# A nanobody against an XRE-family regulator from Litorivivens

The target was a transcriptional regulator from Litorivivens with an XRE-family helix-turn-helix domain, and the sequence used may represent just one domain of the protein. The site took in a strand near its N-terminus, the helix that followed, and a patch farther along the chain.

Target sequence: MNQKVKATKSERAAVVAEAVLETAHLLGMKDKTLAEVLGLSPGMVSNLRHGKAELEEGKHPFEMAVALIRIYRSLAGIVGLQEKHLRGWFNAHNADLGAVPAELVRKPQGLFTTLTYLDSHRAII

Starting nanobody: EVQLVESGGGLVQTGDSLRLSCAASGSNISNYLVAWFRQAPGKQRELVARVSSIDIKIYADFAKVRFTISRDTAKQTVYLQMSSLRPEDTAVYYCAVLTFTYSYWGQGTQVTVSS

Predicted structure:
């Protein structure tokens, strides 16, 4: 008998942790940079990768993780799923943003500015 | 809707190996976070191992030496290879697909390890 049940808080946290690690990989982001984006130490990012720590829903690192995942989803909707295209956009200077997106996401204000920019362009498409 | 069917459980001796299979239908399992859990009588369900869509694998401490999670995309199947089985591994083993909104669970397969 198969069951479909509402995800628990712990299951949601695990899904977000795995998704943000996957996002960082697809964008070519090193653990040191991901740690900065999430407001965590590099050791804590390693712990997340190895199942020794969890993101806590409602806390800053979780919210930054969700934002970064949304950036990936919106970007993929614009440039496609190929790593070459994702990383190319992410690491190139963007005239509209006045910065390199990979650098902007290191701080919360830049992270949400990047998300808002991509969401407005994805909605047009 | 994802449907999951576990198989491969049974009664074995201490030191034996078993391979559990989790066959998925209704969706492409390679896009999901897939996990094995186990629950012994009177105990809480616990993670054994999980694998992400980009093959990031996480194991519980008791499993990381003796168990291996893998997936076969062509067969839409996730495996748990268990070796050096011990009586404390006796439990019902569940396959799960974890998503942010819902988790999808199979019925479980019993593994019993005798002394």

Every structure and outcome here was predicted by computer, and nothing was measured in an assay. Residues are numbered sequentially along each chain, without an antibody numbering scheme.

At the start, the binder's CDR3 ran alongside the target's strand and met the helix at Glu11, Arg12 and Val16. CDR2 lay farther along that helix, near target Glu18 and Glu22. In each round, a script mutated the best design so far, which we will call the template.

## The CDR loops along the helix

Round one changed serine 53 to methionine and leucine 98 to methionine, and predicted affinity fell sharply. Binder Ser53 had hydrogen-bonded to target Glu22, while binder Leu98 had rested against target Glu11. Methionine has no hydroxyl to continue that bond, but the variant could not be placed reliably, so the cause stayed uncertain.

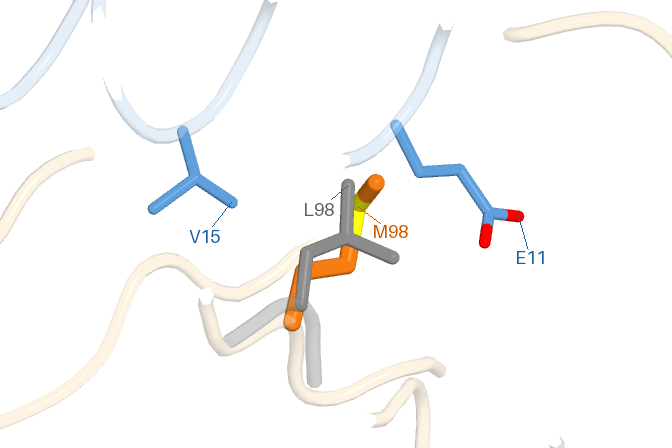
Leucine 98 to methionine near target Glu11 and Val15, with the old side chain gray, the new one orange and target residues blue. Here and below, any dashes link polar atoms that lie close in one sampled model; the text follows the consensus of the predictions, so the two can differ.

Round two took serine 52 to arginine, leucine 98 to tyrosine and threonine 99 to methionine. By the model, this design was far less likely to bind. Binder Ser52 had only grazed target Glu18, and binder Thr99 had grazed target Ala7 and Val15. All the replacements were larger, so crowding was plausible, though no trustworthy structure emerged to show it.

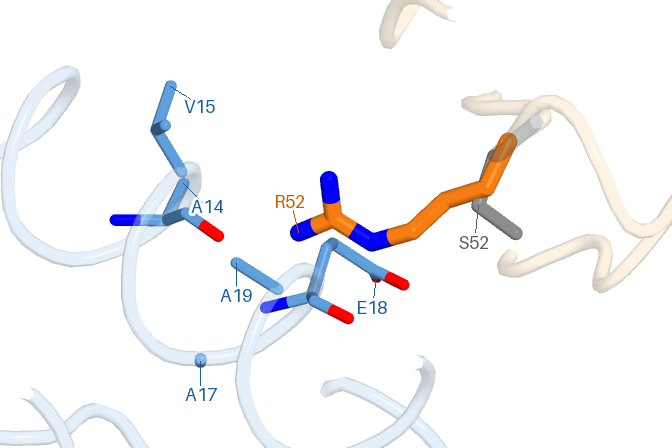
Serine 52 to arginine, overlaid on the template's pose near target Ala14, Val15 and Glu18.

Round three combined leucine 33 to serine, isoleucine 54 to asparagine, isoleucine 56 to leucine and threonine 101 to arginine, and the modelled interaction got weaker. The binder's new serine and asparagine hydrogen-bonded to target Glu18 and Glu22, respectively, but their predecessors' packing against target Val15 and His25 disappeared. Binder Leu56 settled against target Leu21, and binder Arg101 kept the backbone bond to target Ala7. Exposed hydrogen bonds compete with water and may not have repaid the lost packing.

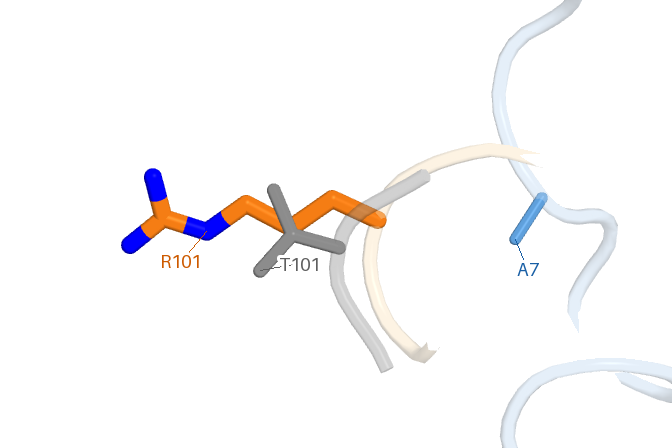
Threonine 101 to arginine beside target Ala7.

In round four came arginine 50 to glycine, serine 53 to threonine, tyrosine 102 to glutamine and serine 103 to threonine, a set predicted to be very harmful. It removed binder Arg50's salt bridge to target Glu18, along with the ring of binder Tyr102, which had covered target Lys4, Val5 and Lys6. Either loss could have mattered, and the model found no convincing arrangement for the complex.

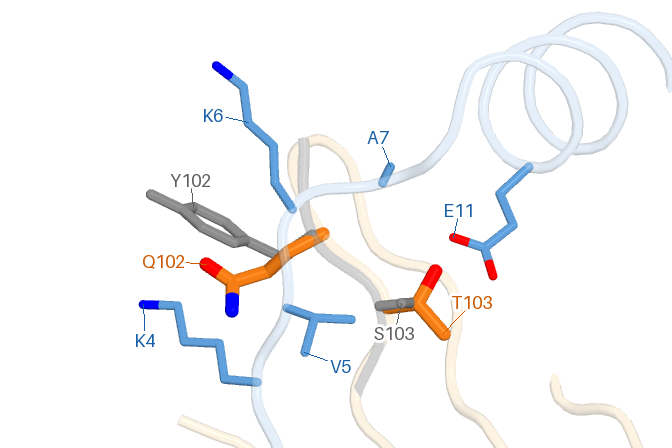
Serine 103 to threonine and tyrosine 102 to glutamine, overlaid on the template's pose along target Lys4 to Ala7 and Glu11.

Round five rewrote CDR2 with arginine 50 to asparagine, serine 52 to tyrosine, serine 53 to tyrosine and isoleucine 54 to aspartate. This was expected to reduce affinity greatly. The salt-bridging arginine was gone, and an acid replaced the isoleucine that had touched target Glu22 and His25. Charge repulsion and the bulky rings were both suspects, without a dependable structure to decide between them.

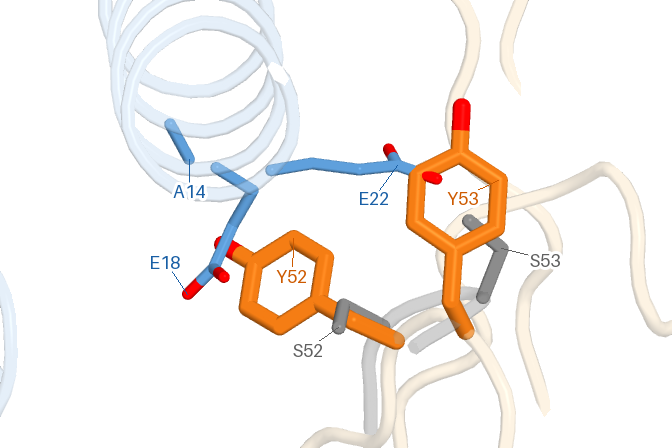
Serine 53 to tyrosine and serine 52 to tyrosine, overlaid on the template's pose near target Ala14, Glu18 and Glu22.

## CDR3 and the target's strand

With phenylalanine 100 to glycine and threonine 101 to serine in round six, predicted affinity fell. Binder Phe100 had leaned on target Arg12 and Val16, whereas glycine merely brushed the surface. Binder Ser101 preserved the backbone bond to target Ala7, and binder Trp105 gained contact with target Val5. The missing ring was therefore the likelier cause.

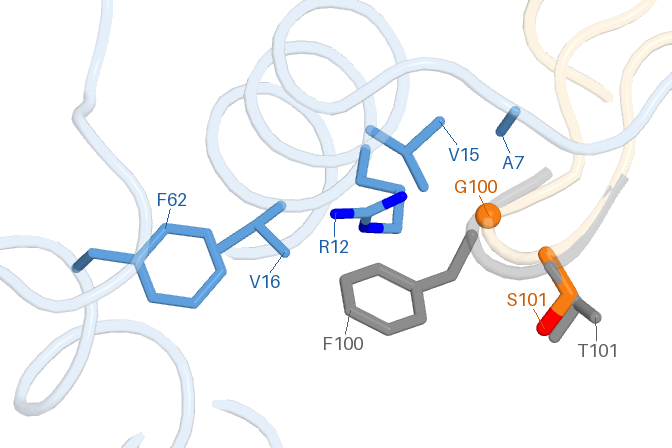
Phenylalanine 100 to glycine and threonine 101 to serine, with target Ala7, Arg12, Val15 and Val16.

Round seven paired isoleucine 56 to serine with serine 103 to threonine, and the modelled interaction got stronger. Binder Thr103 kept the backbone bond to target Val5 and the hydrogen bond to target Glu11, while adding packing against that glutamate. Threonine suits a strand and retains serine's hydroxyl. At binder position 56, serine replaced a greasy side chain that had made only glancing contact, and binder Trp105 came against target Val5. Either mutation could have contributed, and both entered the template.

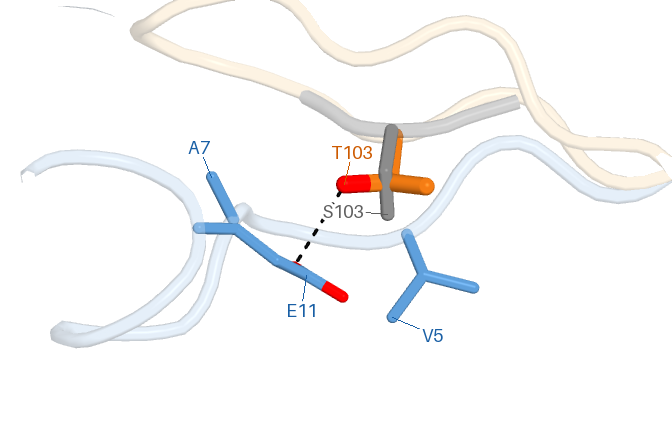
Serine 103 to threonine among target Val5, Ala7 and Glu11.

Round eight changed leucine 98 to valine, phenylalanine 100 to glutamate, threonine 101 to tryptophan and tyrosine 102 to leucine. The model judged binding much less likely. The aromatic rings that had covered the target's Arg12, Val16 and strand were gone, which may have left CDR3 poorly anchored. The new contacts could not be resolved.

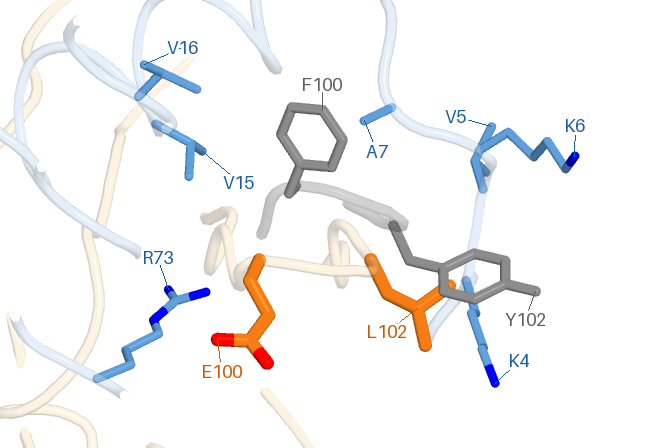
Tyrosine 102 to leucine and phenylalanine 100 to glutamate, overlaid on the template's pose near target Lys4 to Ala7, Val15 and Val16.

## CDR2 and the target's Glu18

Serine 53 to glycine, isoleucine 54 to methionine and aspartate 55 to isoleucine made up round nine, and were expected to enhance affinity. The backbone at all these binder positions now hydrogen-bonded to target Glu18, as did binder Ser52. Binder Met54 extended its packing from target Glu22 to Glu18 and Leu21. Binder Ile55 lay against target Ala17, Glu18 and Leu21, where aspartate had held no lasting contact. Binder Ser56 also formed a backbone bond to target Arg49 and touched His50.

In exchange, the binder gave up Ser53's bond to target Glu22, Arg50's salt bridge and Ile58's contact with target His50. The loop appeared to have reseated itself to cradle the Glu18 carboxylate, perhaps aided by losing an acid of its own. This design became the template.

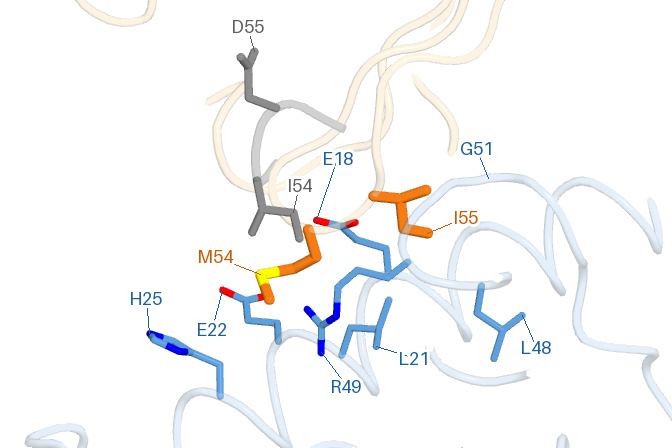
Isoleucine 54 to methionine and aspartate 55 to isoleucine, with the old binder overlaid on the new pose near target Glu18, Leu21 and Glu22.

Round ten brought methionine 54 to isoleucine, serine 56 to arginine, phenylalanine 100 to tyrosine and tyrosine 102 to tryptophan. Predicted affinity dropped steeply. The new rings kept their predecessors' partners, and binder Arg56 made a salt bridge to target Glu18. However, binder positions 53 to 55 lost their backbone bonds to that glutamate, and binder Ile54 touched only target Glu22. The salt bridge seemed a poor substitute for the cradle.

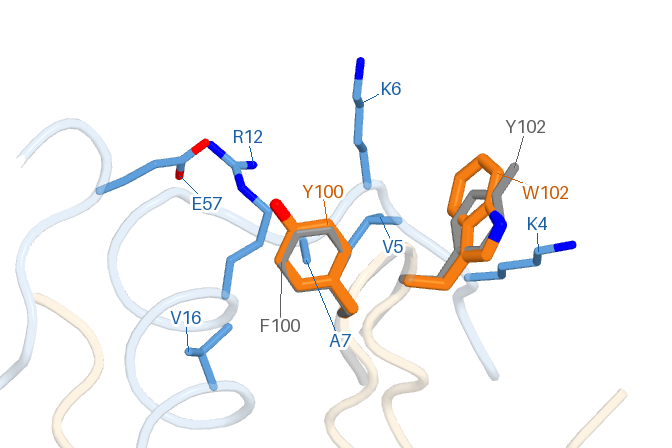
Phenylalanine 100 to tyrosine and tyrosine 102 to tryptophan, with target Lys4 to Ala7, Arg12 and Val16.

In round eleven, isoleucine 55 to glutamine and tyrosine 104 to glutamate were predicted to be harmful. Binder Glu104 still touched target Lys4 and added Asn2, but binder Gln55 made no persistent contact. The hydrogen bonds from binder residues 52 to 55 to target Glu18 vanished, while binder Arg50's salt bridge returned. This suggested that the isoleucine's hydrophobic packing had helped hold the loop in place.

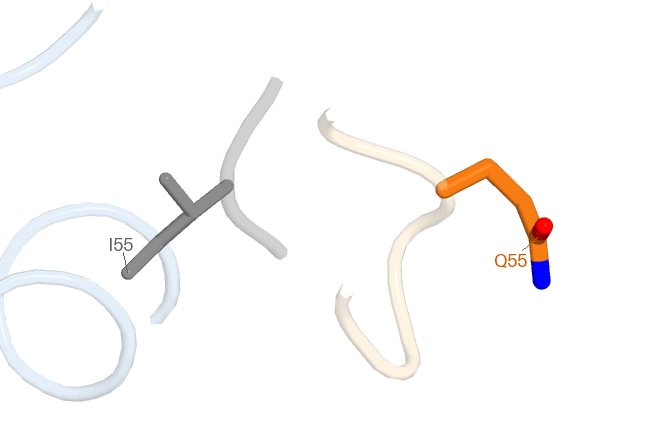
Isoleucine 55 to glutamine, with the old binder overlaid on the new pose and no target residue near enough to draw.

Round twelve tried isoleucine 55 to tryptophan, isoleucine 58 to phenylalanine, phenylalanine 100 to histidine and tyrosine 104 to phenylalanine, and the modelled interaction became much weaker. Tryptophan may have been too large for the isoleucine's place by target Ala17 and Leu21, and histidine offered target Val16 a more polar ring. With the complex poorly defined, both ideas remained guesses.

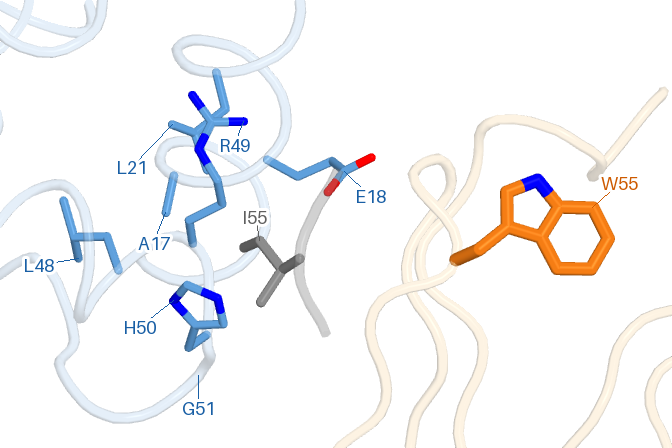
Isoleucine 55 to tryptophan, overlaid on the template's pose near target Ala17, Glu18, Leu21 and Arg49.

## CDR2 and CDR3 across the site

For round thirteen, the mutations were methionine 54 to lysine, leucine 98 to valine and threonine 103 to phenylalanine. They were expected to cut affinity severely. Lysine put a charge where methionine had met target Leu21, and phenylalanine lacked a hydroxyl for target Glu11. No credible placement was found to test these explanations.

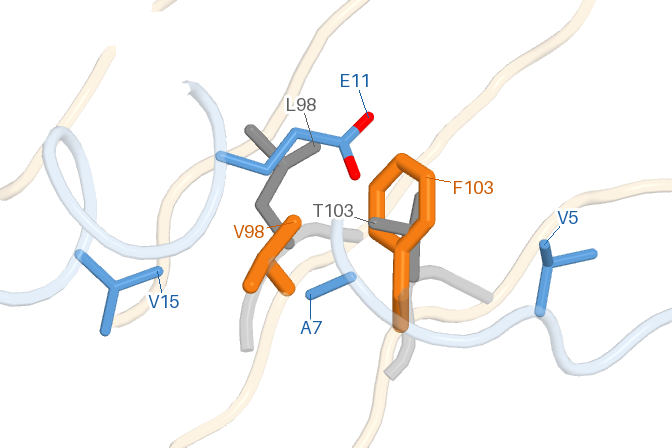
Threonine 103 to phenylalanine and leucine 98 to valine, overlaid on the template's pose near target Val5, Glu11 and Val15.

Round fourteen, with arginine 50 to lysine, isoleucine 55 to methionine and threonine 103 to proline, was far less likely to bind, by the model. Binder Arg50 had by then only skimmed target Ala14, while binder Ile55 had been closely engaged. Proline has no backbone amide hydrogen, so it may have broken the pairing with target Val5, although the structure was too uncertain to tell.

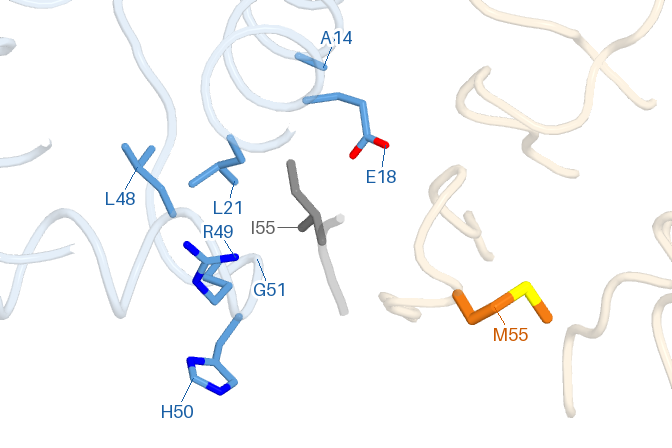
Isoleucine 55 to methionine, overlaid on the template's pose near target Glu18, Leu21 and Arg49.

Round fifteen introduced asparagine 31 to aspartate, glycine 53 to asparagine, lysine 57 to threonine and threonine 101 to aspartate, and predicted affinity rose. Binder positions 31 and 57 stayed clear of the target, while positions 53 and 101 kept their backbone bonds to target Glu18 and Ala7. The contacts thus did not explain the gain. All these mutations passed into the template.

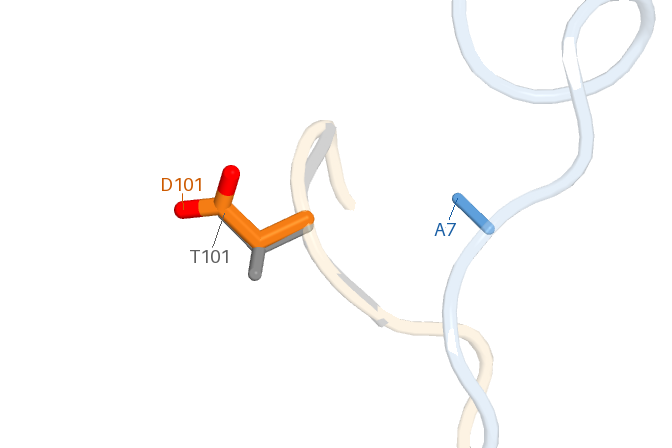
Threonine 101 to aspartate beside target Ala7.

Asparagine 53 to isoleucine, phenylalanine 100 to tyrosine and threonine 103 to glutamine followed in round sixteen, and were predicted to be strongly harmful. Each new residue kept its predecessor's contacts. Binder Gln103 also pressed against target Glu11, while binder Leu98 lost touch with it. The longer glutamine may have displaced its neighbor, but that hardly accounted for so large a drop.

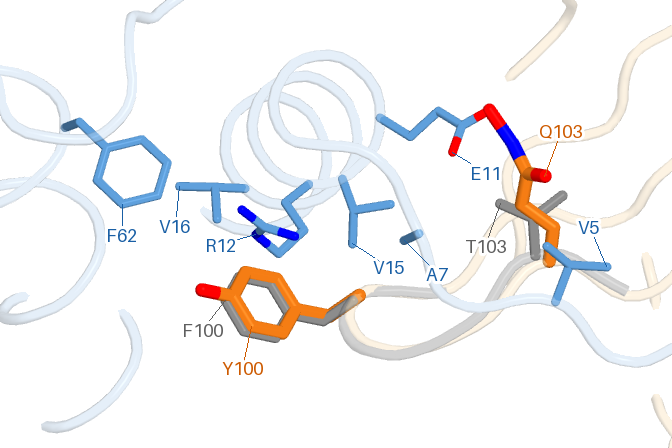
Threonine 103 to glutamine and phenylalanine 100 to tyrosine, with target Val5, Glu11, Arg12 and Val16.

Round seventeen made arginine 50 to asparagine, leucine 98 to phenylalanine and phenylalanine 100 to tyrosine, and the modelled interaction weakened. Binder Asn50 was out of contact, and the new rings kept the same target partners. Binder Met54 reached target His25, while binder Trp105 left target Val5. These modest shifts pointed to no clear cause.

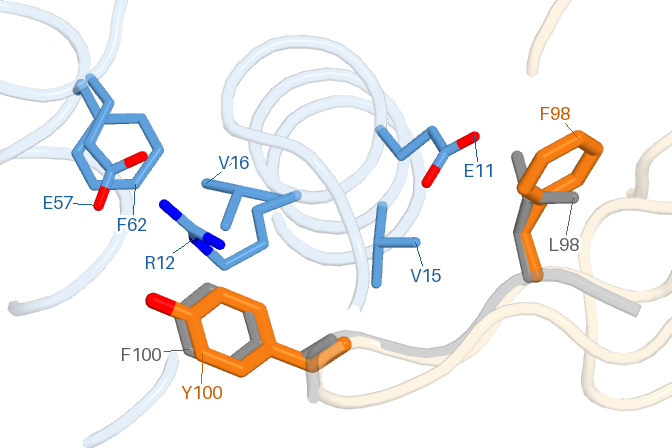
Phenylalanine 100 to tyrosine and leucine 98 to phenylalanine, with target Glu11, Arg12, Val16 and Phe62.

## The whole interface

The best design was the template from round fifteen, which carried the mutations of rounds seven and nine as well. Its interface was modelled with confidence, and its predicted affinity was far above the starting nanobody's.

Final nanobody: EVQLVESGGGLVQTGDSLRLSCAASGSNISDYLVAWFRQAPGKQRELVARVSNMISTIYADFAKVRFTISRDTAKQTVYLQMSSLRPEDTAVYYCAVLTFDYTYWGQGTQVTVSS

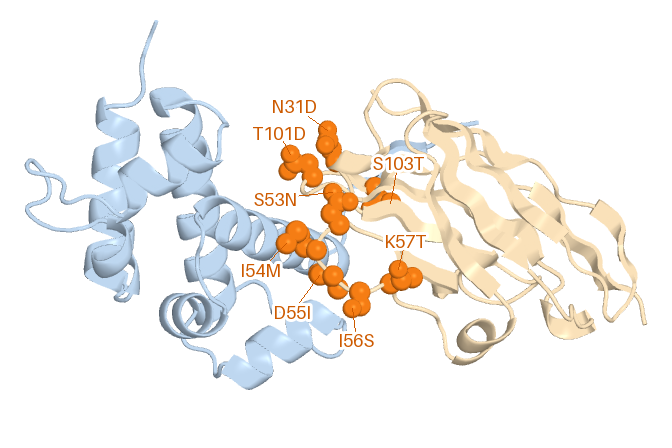
The final complex, with the target pale blue, the binder pale orange and side chains that differ from the start as orange spheres.

So what did this target want? Along its strand and adjoining loop, the predictions favored backbone pairing, from binder positions 101, 103 and 105 to target Ala7, Val5 and Gln3. Threonine at binder position 103 supplied a compact hydroxyl for target Glu11. Around it, the favored designs kept binder Leu98 against that glutamate, Phe100 against target Arg12 and Val16, and Tyr102 over the strand. Every round that replaced one of those three fared worse, though none was ever mutated alone.

At target Glu18, the predictions favored hydrogen bonds from binder Ser52 and the backbone of positions 53 to 55 over an arginine salt bridge. That arrangement came with hydrophobic methionine and isoleucine at binder positions 54 and 55, against target Leu21, and a small serine at 56, by target Arg49. The predictions argued for avoiding polar or very bulky residues at binder position 55, proline or large side chains at 103, and the loss of CDR3's aromatic rings.